The binder, a nanobody, covers a largely polar face of RaiA, the bacterial ribosome-associated translation inhibitor, lying across its strands, the adjoining loops and the edge of a helix. All structures and binding effects here are computed, and none has been checked by experiment.

Target sequence: MEKRITFKGMDHSVSIENFINDKLAKIEKLLLKEKGPIFFDIVMNMEHSSKLSDVEIRINGPHFSLVAHDQEREMYSAIEKTIDKMAKEITKMKDKRRDEERNGDSYKSA

Starting nanobody, numbered sequentially rather than by an antibody scheme: QVQLVESGGGLVQAEGSLRLSCLVSGDNFENSLMGWYRQAPGKQREFVARIKDDGDALYADSVRGRFTISKDNSKKTLYLQMGSLQPEDTAVYYCRLFGRGQYWGQGTQVTVSS

A model of the two together, with the target as the first chain:
Amino acid sequence: MEKRITFKGMDHSVSIENFINDKLAKIEKLLLKEKGPIFFDIVMNMEHSSKLSDVEIRINGPHFSLVAHDQEREMYSAIEKTIDKMAKEITKMKDKRRDEERNGDSYKSA
Amino acid sequence: QVQLVESGGGLVQAEGSLRLSCLVSGDNFENSLMGWYRQAPGKQREFVARIKDDGDALYADSVRGRFTISKDNSKKTLYLQMGSLQPEDTAVYYCRLFGRGQYWGQGTQVTVSS
Repeated sequence: MEKRITFKGMDHSVSIENFINDKLAKIEKLLLKEKGPIFFDIVMNMEHSSKLSDVEIRINGPHFSLVAHDQEREMYSAIEKTIDKMAKEITKMKDKRRDEERNGDSYKSA
Repeated sequence: QVQLVESGGGLVQAEGSLRLSCLVSGDNFENSLMGWYRQAPGKQREFVARIKDDGDALYADSVRGRFTISKDNSKKTLYLQMGSLQPEDTAVYYCRLFGRGQYWGQGTQVTVSS
């Protein structure tokens, strides 16, 4: 899975980059059965007027497009919250797809 | 496509109150992070408040205790209740919706007279 990580309004941080890459491993596991190619676009922005850390994660694959983002006072917290939101979006997508498959399969069993 | 339309701005005397509304058309209102920003003449756009989909709200120091942000999911509307208004609050107020892309409204003017 290819990743693009962008820092806006702040200097590049190896520590933050390592942290988000570690957290993205959880997301990659949730997407193991999805058809590729899958592209991750992560933007981390320090917004000057609010002093808030803004994190947006976009994941695009052949059959899906998902976006999550969050804002917190600290960048590490913003990353964790955005990762948790993305995990929920992925789970919701899988549940919707599974429900559609069961409805189709259950037609003949009735 | 998402569209944002602000309303409720106007002229108000100092210590007065206003309620701004932002009507959202399109998908994913309930799951969206939304906020209010403002831009005074000759200044850069600045953060005012934001609210998460779980209701957790955060405010700029300059407005904490005076402004309240809220969402009404049934009306797909973001609100900003502004109280104890001061001339320094005079600005164009913009609503913002996070998600797929960055969506901004066209703004509503708030003018606070002394």

The first step, G99→S in CDR3, leaves the ranking about unchanged. The glycine only grazes target E56 and H69, and the serine grazes target V67 instead. Binder Y37 gains a hydrogen bond to target Q71 and binder R50 a salt bridge to target E72, without evident benefit.

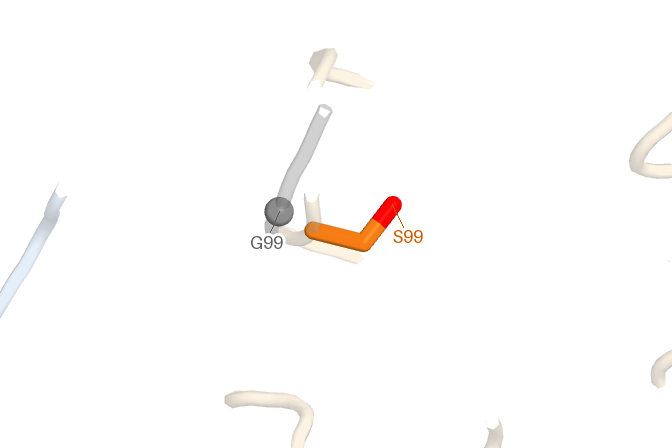
G99→S, with the old binder laid onto the new pose and no target residue near enough to draw; close-ups show old side chains in gray, new ones in orange and target residues in blue. These views use one predicted model apiece and draw its polar contacts as dashes; the text follows the consensus of the predictions, so the two can differ.

N31→D in CDR1 ranks worse. The asparagine has no lasting target contact and the variant cannot be placed reliably, so the contacts offer no explanation.

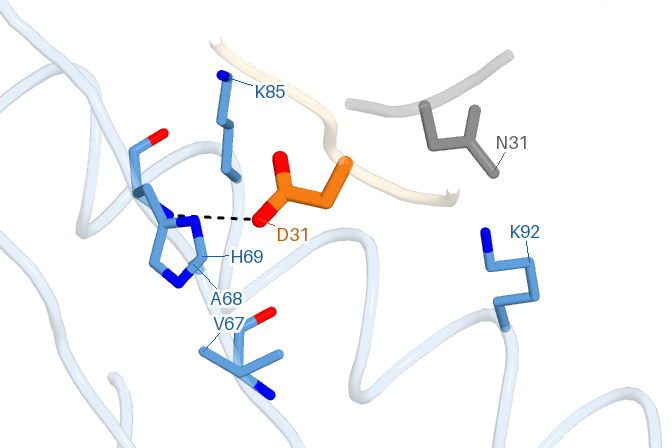
N31→D with target V67, A68, H69, K85 and K92.

With F98→L in CDR3, predicted binding hardly moves. The ring lies against target H69 and Q71, while leucine reaches only H69. Polar contacts appear elsewhere, including one from the binder's Y59 backbone to target R73. The aromatic ring seems dispensable.

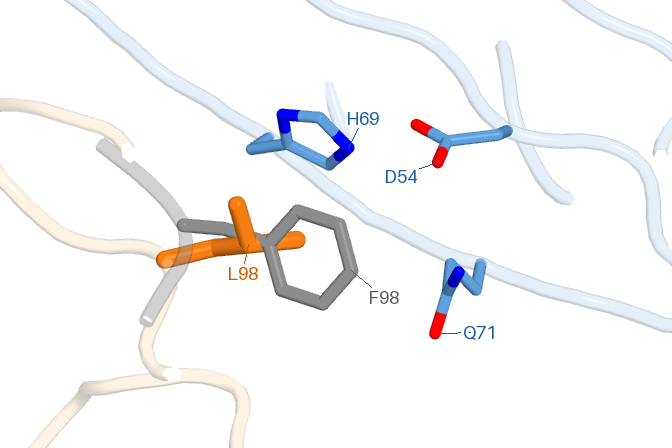
F98→L with target D54, H69 and Q71.

G99→Y also ranks about level with the start. The tyrosine finds no steady partner in place of the glycine's glancing contacts, so its bulk appears to go unused.

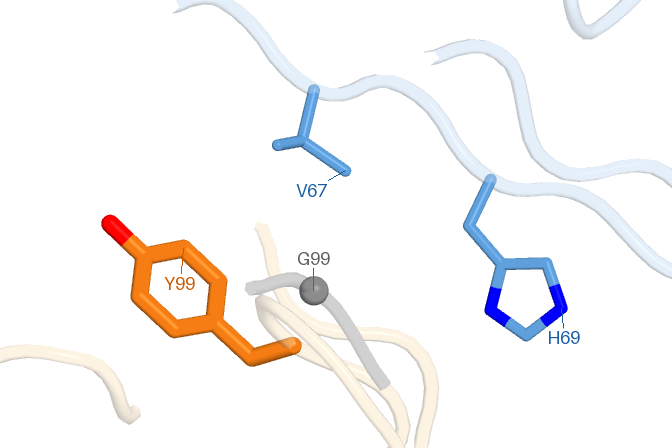
G99→Y with target V67 and H69.

K52→S in CDR2 is predicted to impair binding severely. The lysine forms salt bridges with target D70 and E72, despite the like charge of target K81 nearby. The serine variant has no dependable pose, probably because a short, neutral side chain cannot engage that acidic pair.

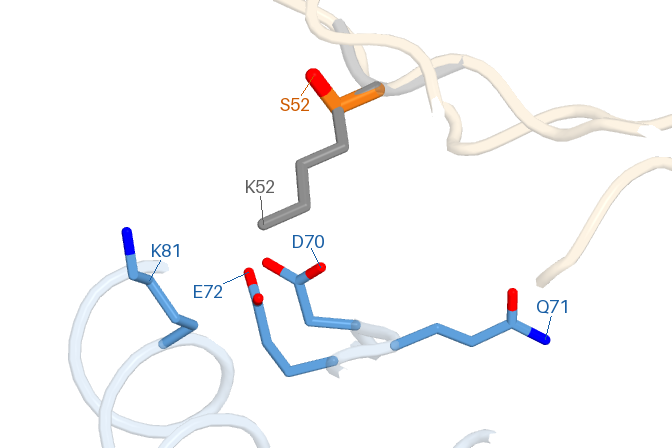
K52→S, laid onto the earlier design's pose, with target D70, Q71, E72 and K81.

Together, L58→Y in CDR2 and G99→H rank worse. The leucine rests against target L52 and R73, and the variant's placement is too uncertain to read new contacts. Tyrosine may fit that patch poorly, but the histidine could also be responsible.

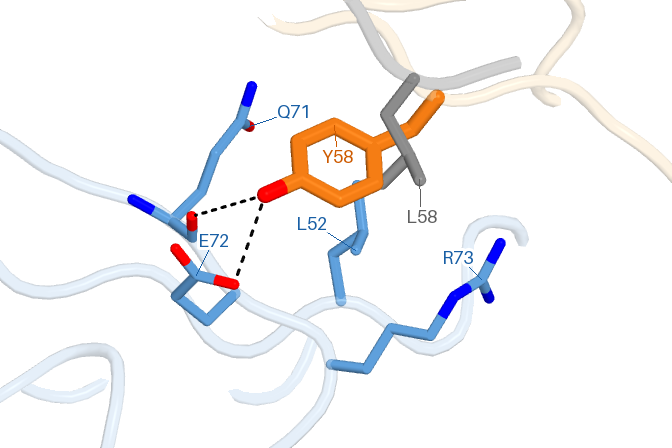
L58→Y with target L52, Q71, E72 and R73.

R50→V in CDR2 ranks far worse. The arginine hydrogen-bonds to the backbone of target Q71, and with valine the model finds no convincing arrangement. Valine has neither the reach nor the hydrogen-bond donors, which likely explains the loss.

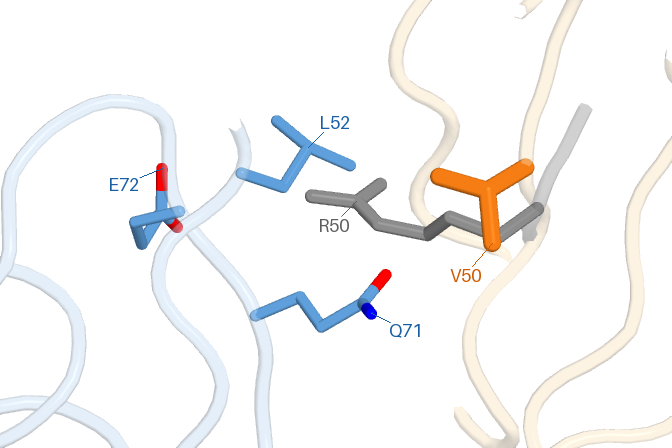
R50→V with target L52, Q71 and E72.

The CDR3 pair R96→K and R100→S is predicted to improve binding and becomes the running best. At binder position 96, a salt bridge to target E47 fades to a light touch. At 100, arginine packing on target V67 gives way to a serine that hydrogen-bonds to target E56 and R58, with backbone bonding to E56 too. Binder F47 loses contact with target L52. A small polar residue plausibly suits this charged strand, though neither replacement is tested alone.

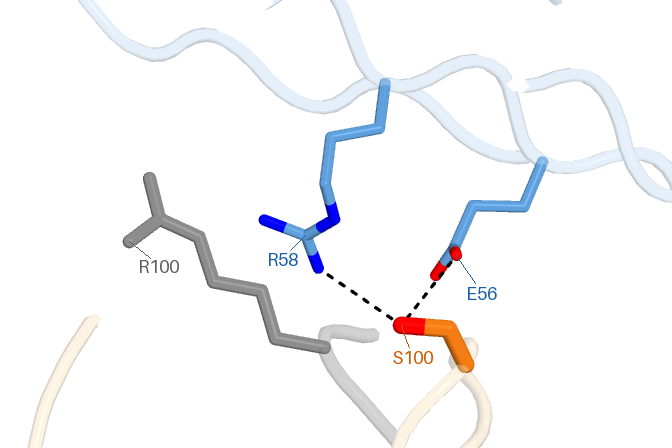
R100→S, with the old binder laid onto the new pose, beside target E56 and R58.

On that background, F98→K ranks better and is carried forward. The phenylalanine by now packs only on target Q71. Lysine forms a salt bridge with target E56, lies along target H69 and bonds to it through its own backbone. The pose shifts: binder G99 also makes a backbone hydrogen bond to H69 and binder R50 bonds to the target's Q71 backbone, while binder L33 leaves target H69 and D70, and binder S100 loses its backbone bond to E56. Lysine probably suits the site because it offers both a chain for packing and a charged tip.

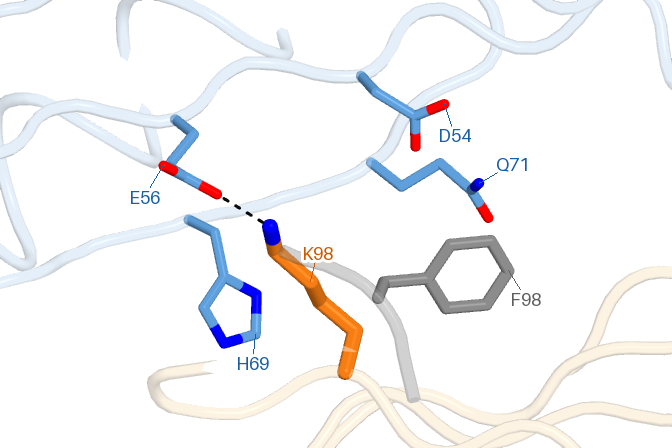
F98→K with target D54, E56, H69 and Q71.

Adding A57→T and L58→I in CDR2 improves predicted binding, giving a new running best. Neither residue at 57 holds a target contact, and isoleucine covers target L52 and R73 as leucine does. Elsewhere, binder K96 forms a salt bridge to target E47, and binder D56 no longer sits near the like-charged target E72. The gain may be indirect and cannot be assigned to either replacement.

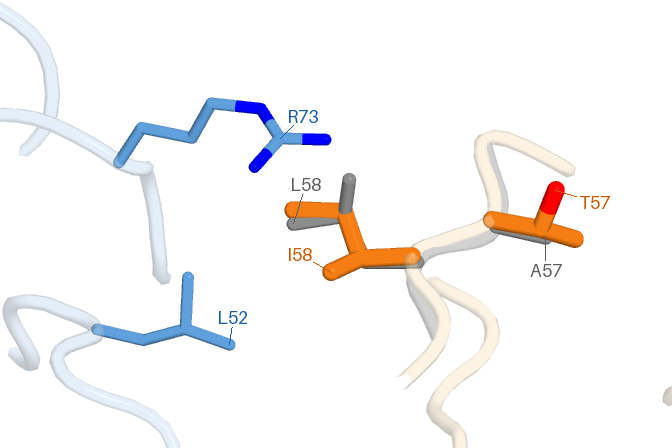
L58→I and A57→T with target L52 and R73.

L33→F in CDR1 with G99→R ranks worse than the running best. Phenylalanine extends the leucine's packing on target Q71 to H69 and D70, but arginine loses the glycine's backbone bond to target H69. Binder K98 also lets go of target E56 and H69, and binder S100 loses the backbone bond it now makes to target R58. The extra packing apparently cannot make up for a loosened CDR3.

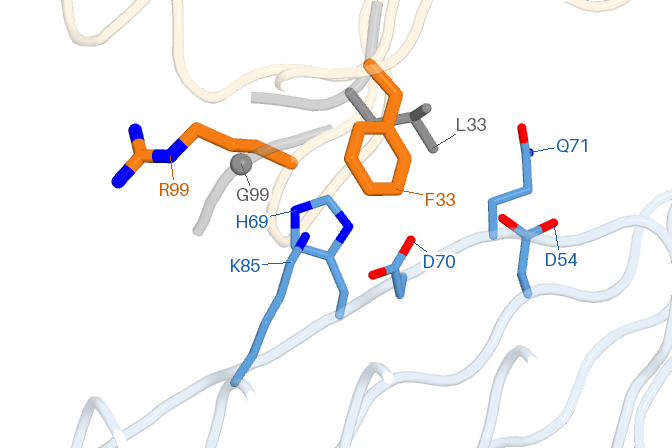
L33→F and G99→R with target D54, H69, D70, Q71 and K85.

A large drop in rank follows D53→E in CDR2 with K98→L. The aspartate has a salt bridge to target K85, which glutamate keeps while coming close to the acidic target D70. Leucine still packs on target H69 but loses the lysine's backbone bond there and its bridge to target E56. That loss fits the earlier results at 98, although repulsion at 53 may contribute.

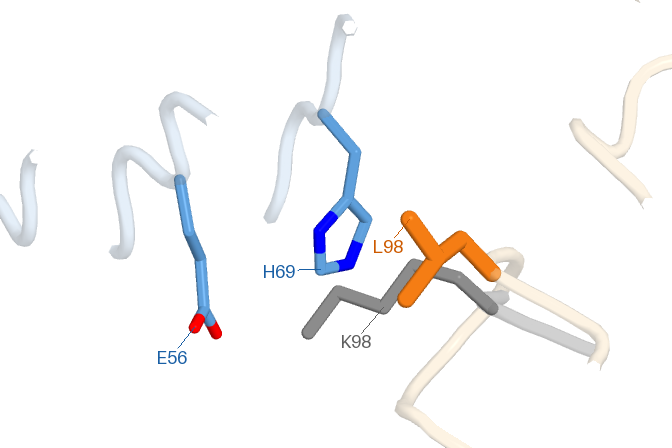
K98→L with target E56 and H69.

L33→I with D53→Y is predicted to impair binding. Isoleucine spreads beyond target Q71 onto H69 and D70. Tyrosine hydrogen-bonds to target D70 and packs against it and K85, but gives up the aspartate's salt bridge to K85. The charge pair may be worth more than the added surface, though the isoleucine's share is unknown.

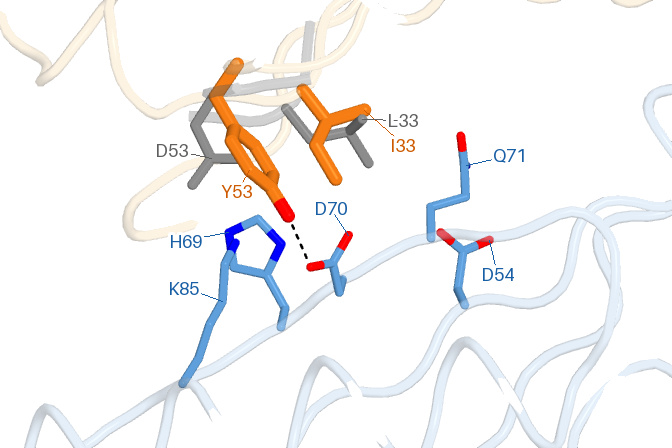
L33→I and D53→Y with target D54, H69, D70, Q71 and K85.

The combination of L33→Q and R50→H ranks far worse. Both original residues rest on target Q71, with the arginine also hydrogen-bonding to it, and the variant cannot be positioned with confidence. Given the valine result, losing the arginine is the likelier cause.

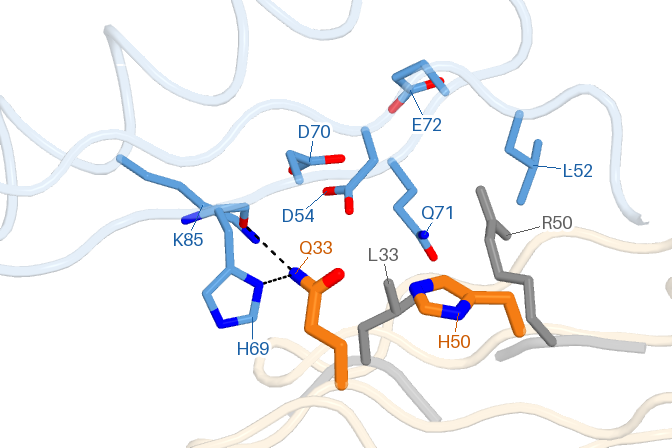
R50→H and L33→Q with target L52, D54, H69, D70, Q71, E72 and K85.

L33→T with S100→T makes little difference to the ranking, and the running best stands. Threonine at 33 merely brushes target H69 and Q71, suggesting that the leucine's packing on Q71 is not essential. At 100, the backbone bond to target R58 survives.

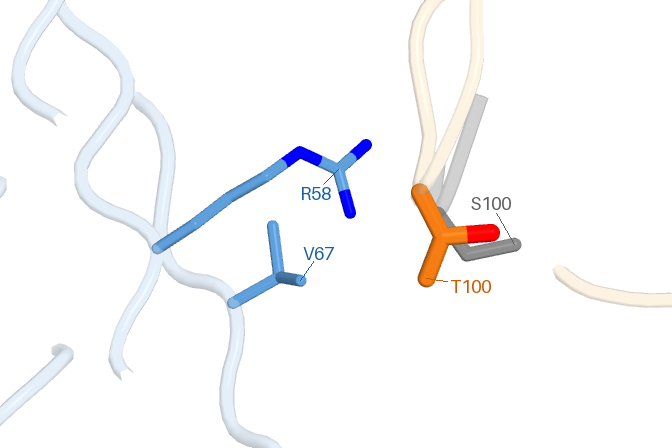
S100→T with target R58 and V67.

R50→T with G99→F is predicted to impair binding greatly. Threonine keeps a hydrogen bond to target Q71 but loses the arginine's packing and its bond to that residue's backbone. Phenylalanine trades the glycine's backbone bond to target H69 for faint contact with V67 and H69. A new salt bridge from binder K98 to target D54 does not compensate, and either replacement could be costly.

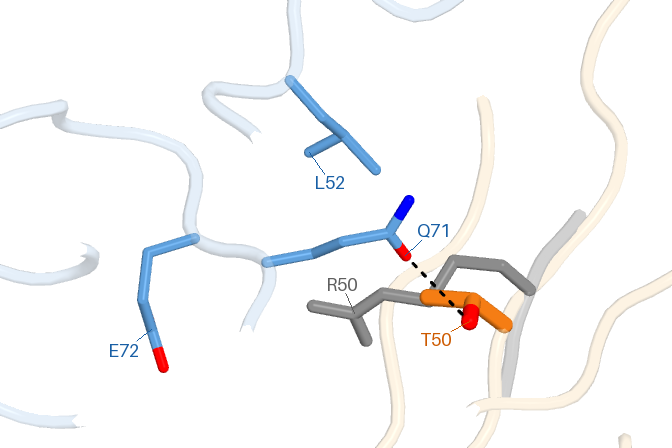
R50→T with target L52, Q71 and E72.

I58→R with G99→K ranks worse. Arginine keeps the isoleucine's contact with target L52, but packing on target R73 becomes a meeting of positive charges. Lysine preserves the backbone bond to target H69, which points to position 58 as the more probable culprit.

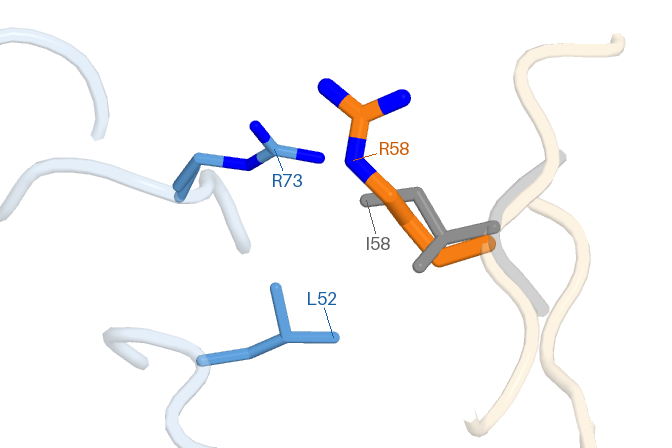
I58→R with target L52 and R73.

The overall best design carries A57→T, L58→I, R96→K, F98→K and R100→S. It ranks far better than the start, and its interface is modeled with confidence.

Final sequence: QVQLVESGGGLVQAEGSLRLSCLVSGDNFENSLMGWYRQAPGKQREFVARIKDDGDTIYADSVRGRFTISKDNSKKTLYLQMGSLQPEDTAVYYCKLKGSGQYWGQGTQVTVSS

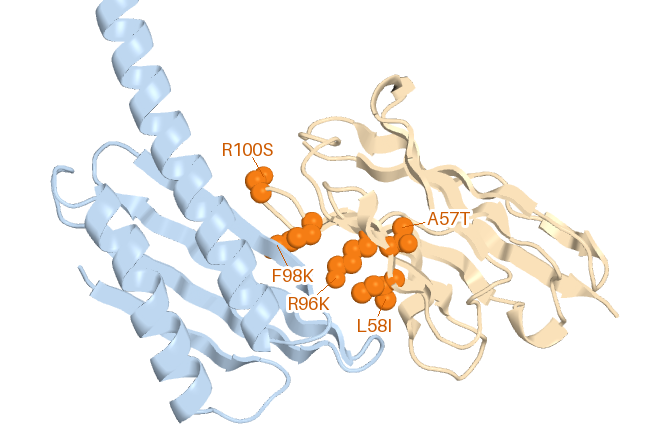
The final complex, with the target in pale blue, the binder in pale orange and side chains that differ from the start as orange spheres.

For this target, the predictions favor long, positively charged binder side chains: R50 against target Q71, K52 between target D70 and E72, and K98 reaching target E56 along H69. Binder K96 pairs with target E47 and binder D53 with target K85, though neither is tested in isolation. Binder position 58 seems to want an aliphatic residue over target L52 and R73, while framework Y37 and F47, never varied, cover target E47, S49, S50 and L52. In CDR3, the models favor glycine at 99 and serine or threonine at 100, with their backbones bonding to target H69 and R58. They argue against shortening binder residues 50 or 52, removing the charge at 98, placing aspartate at 31 or bringing positive charge up to target R73. Extra packing at binder position 33 shows no predicted benefit in the combinations tried.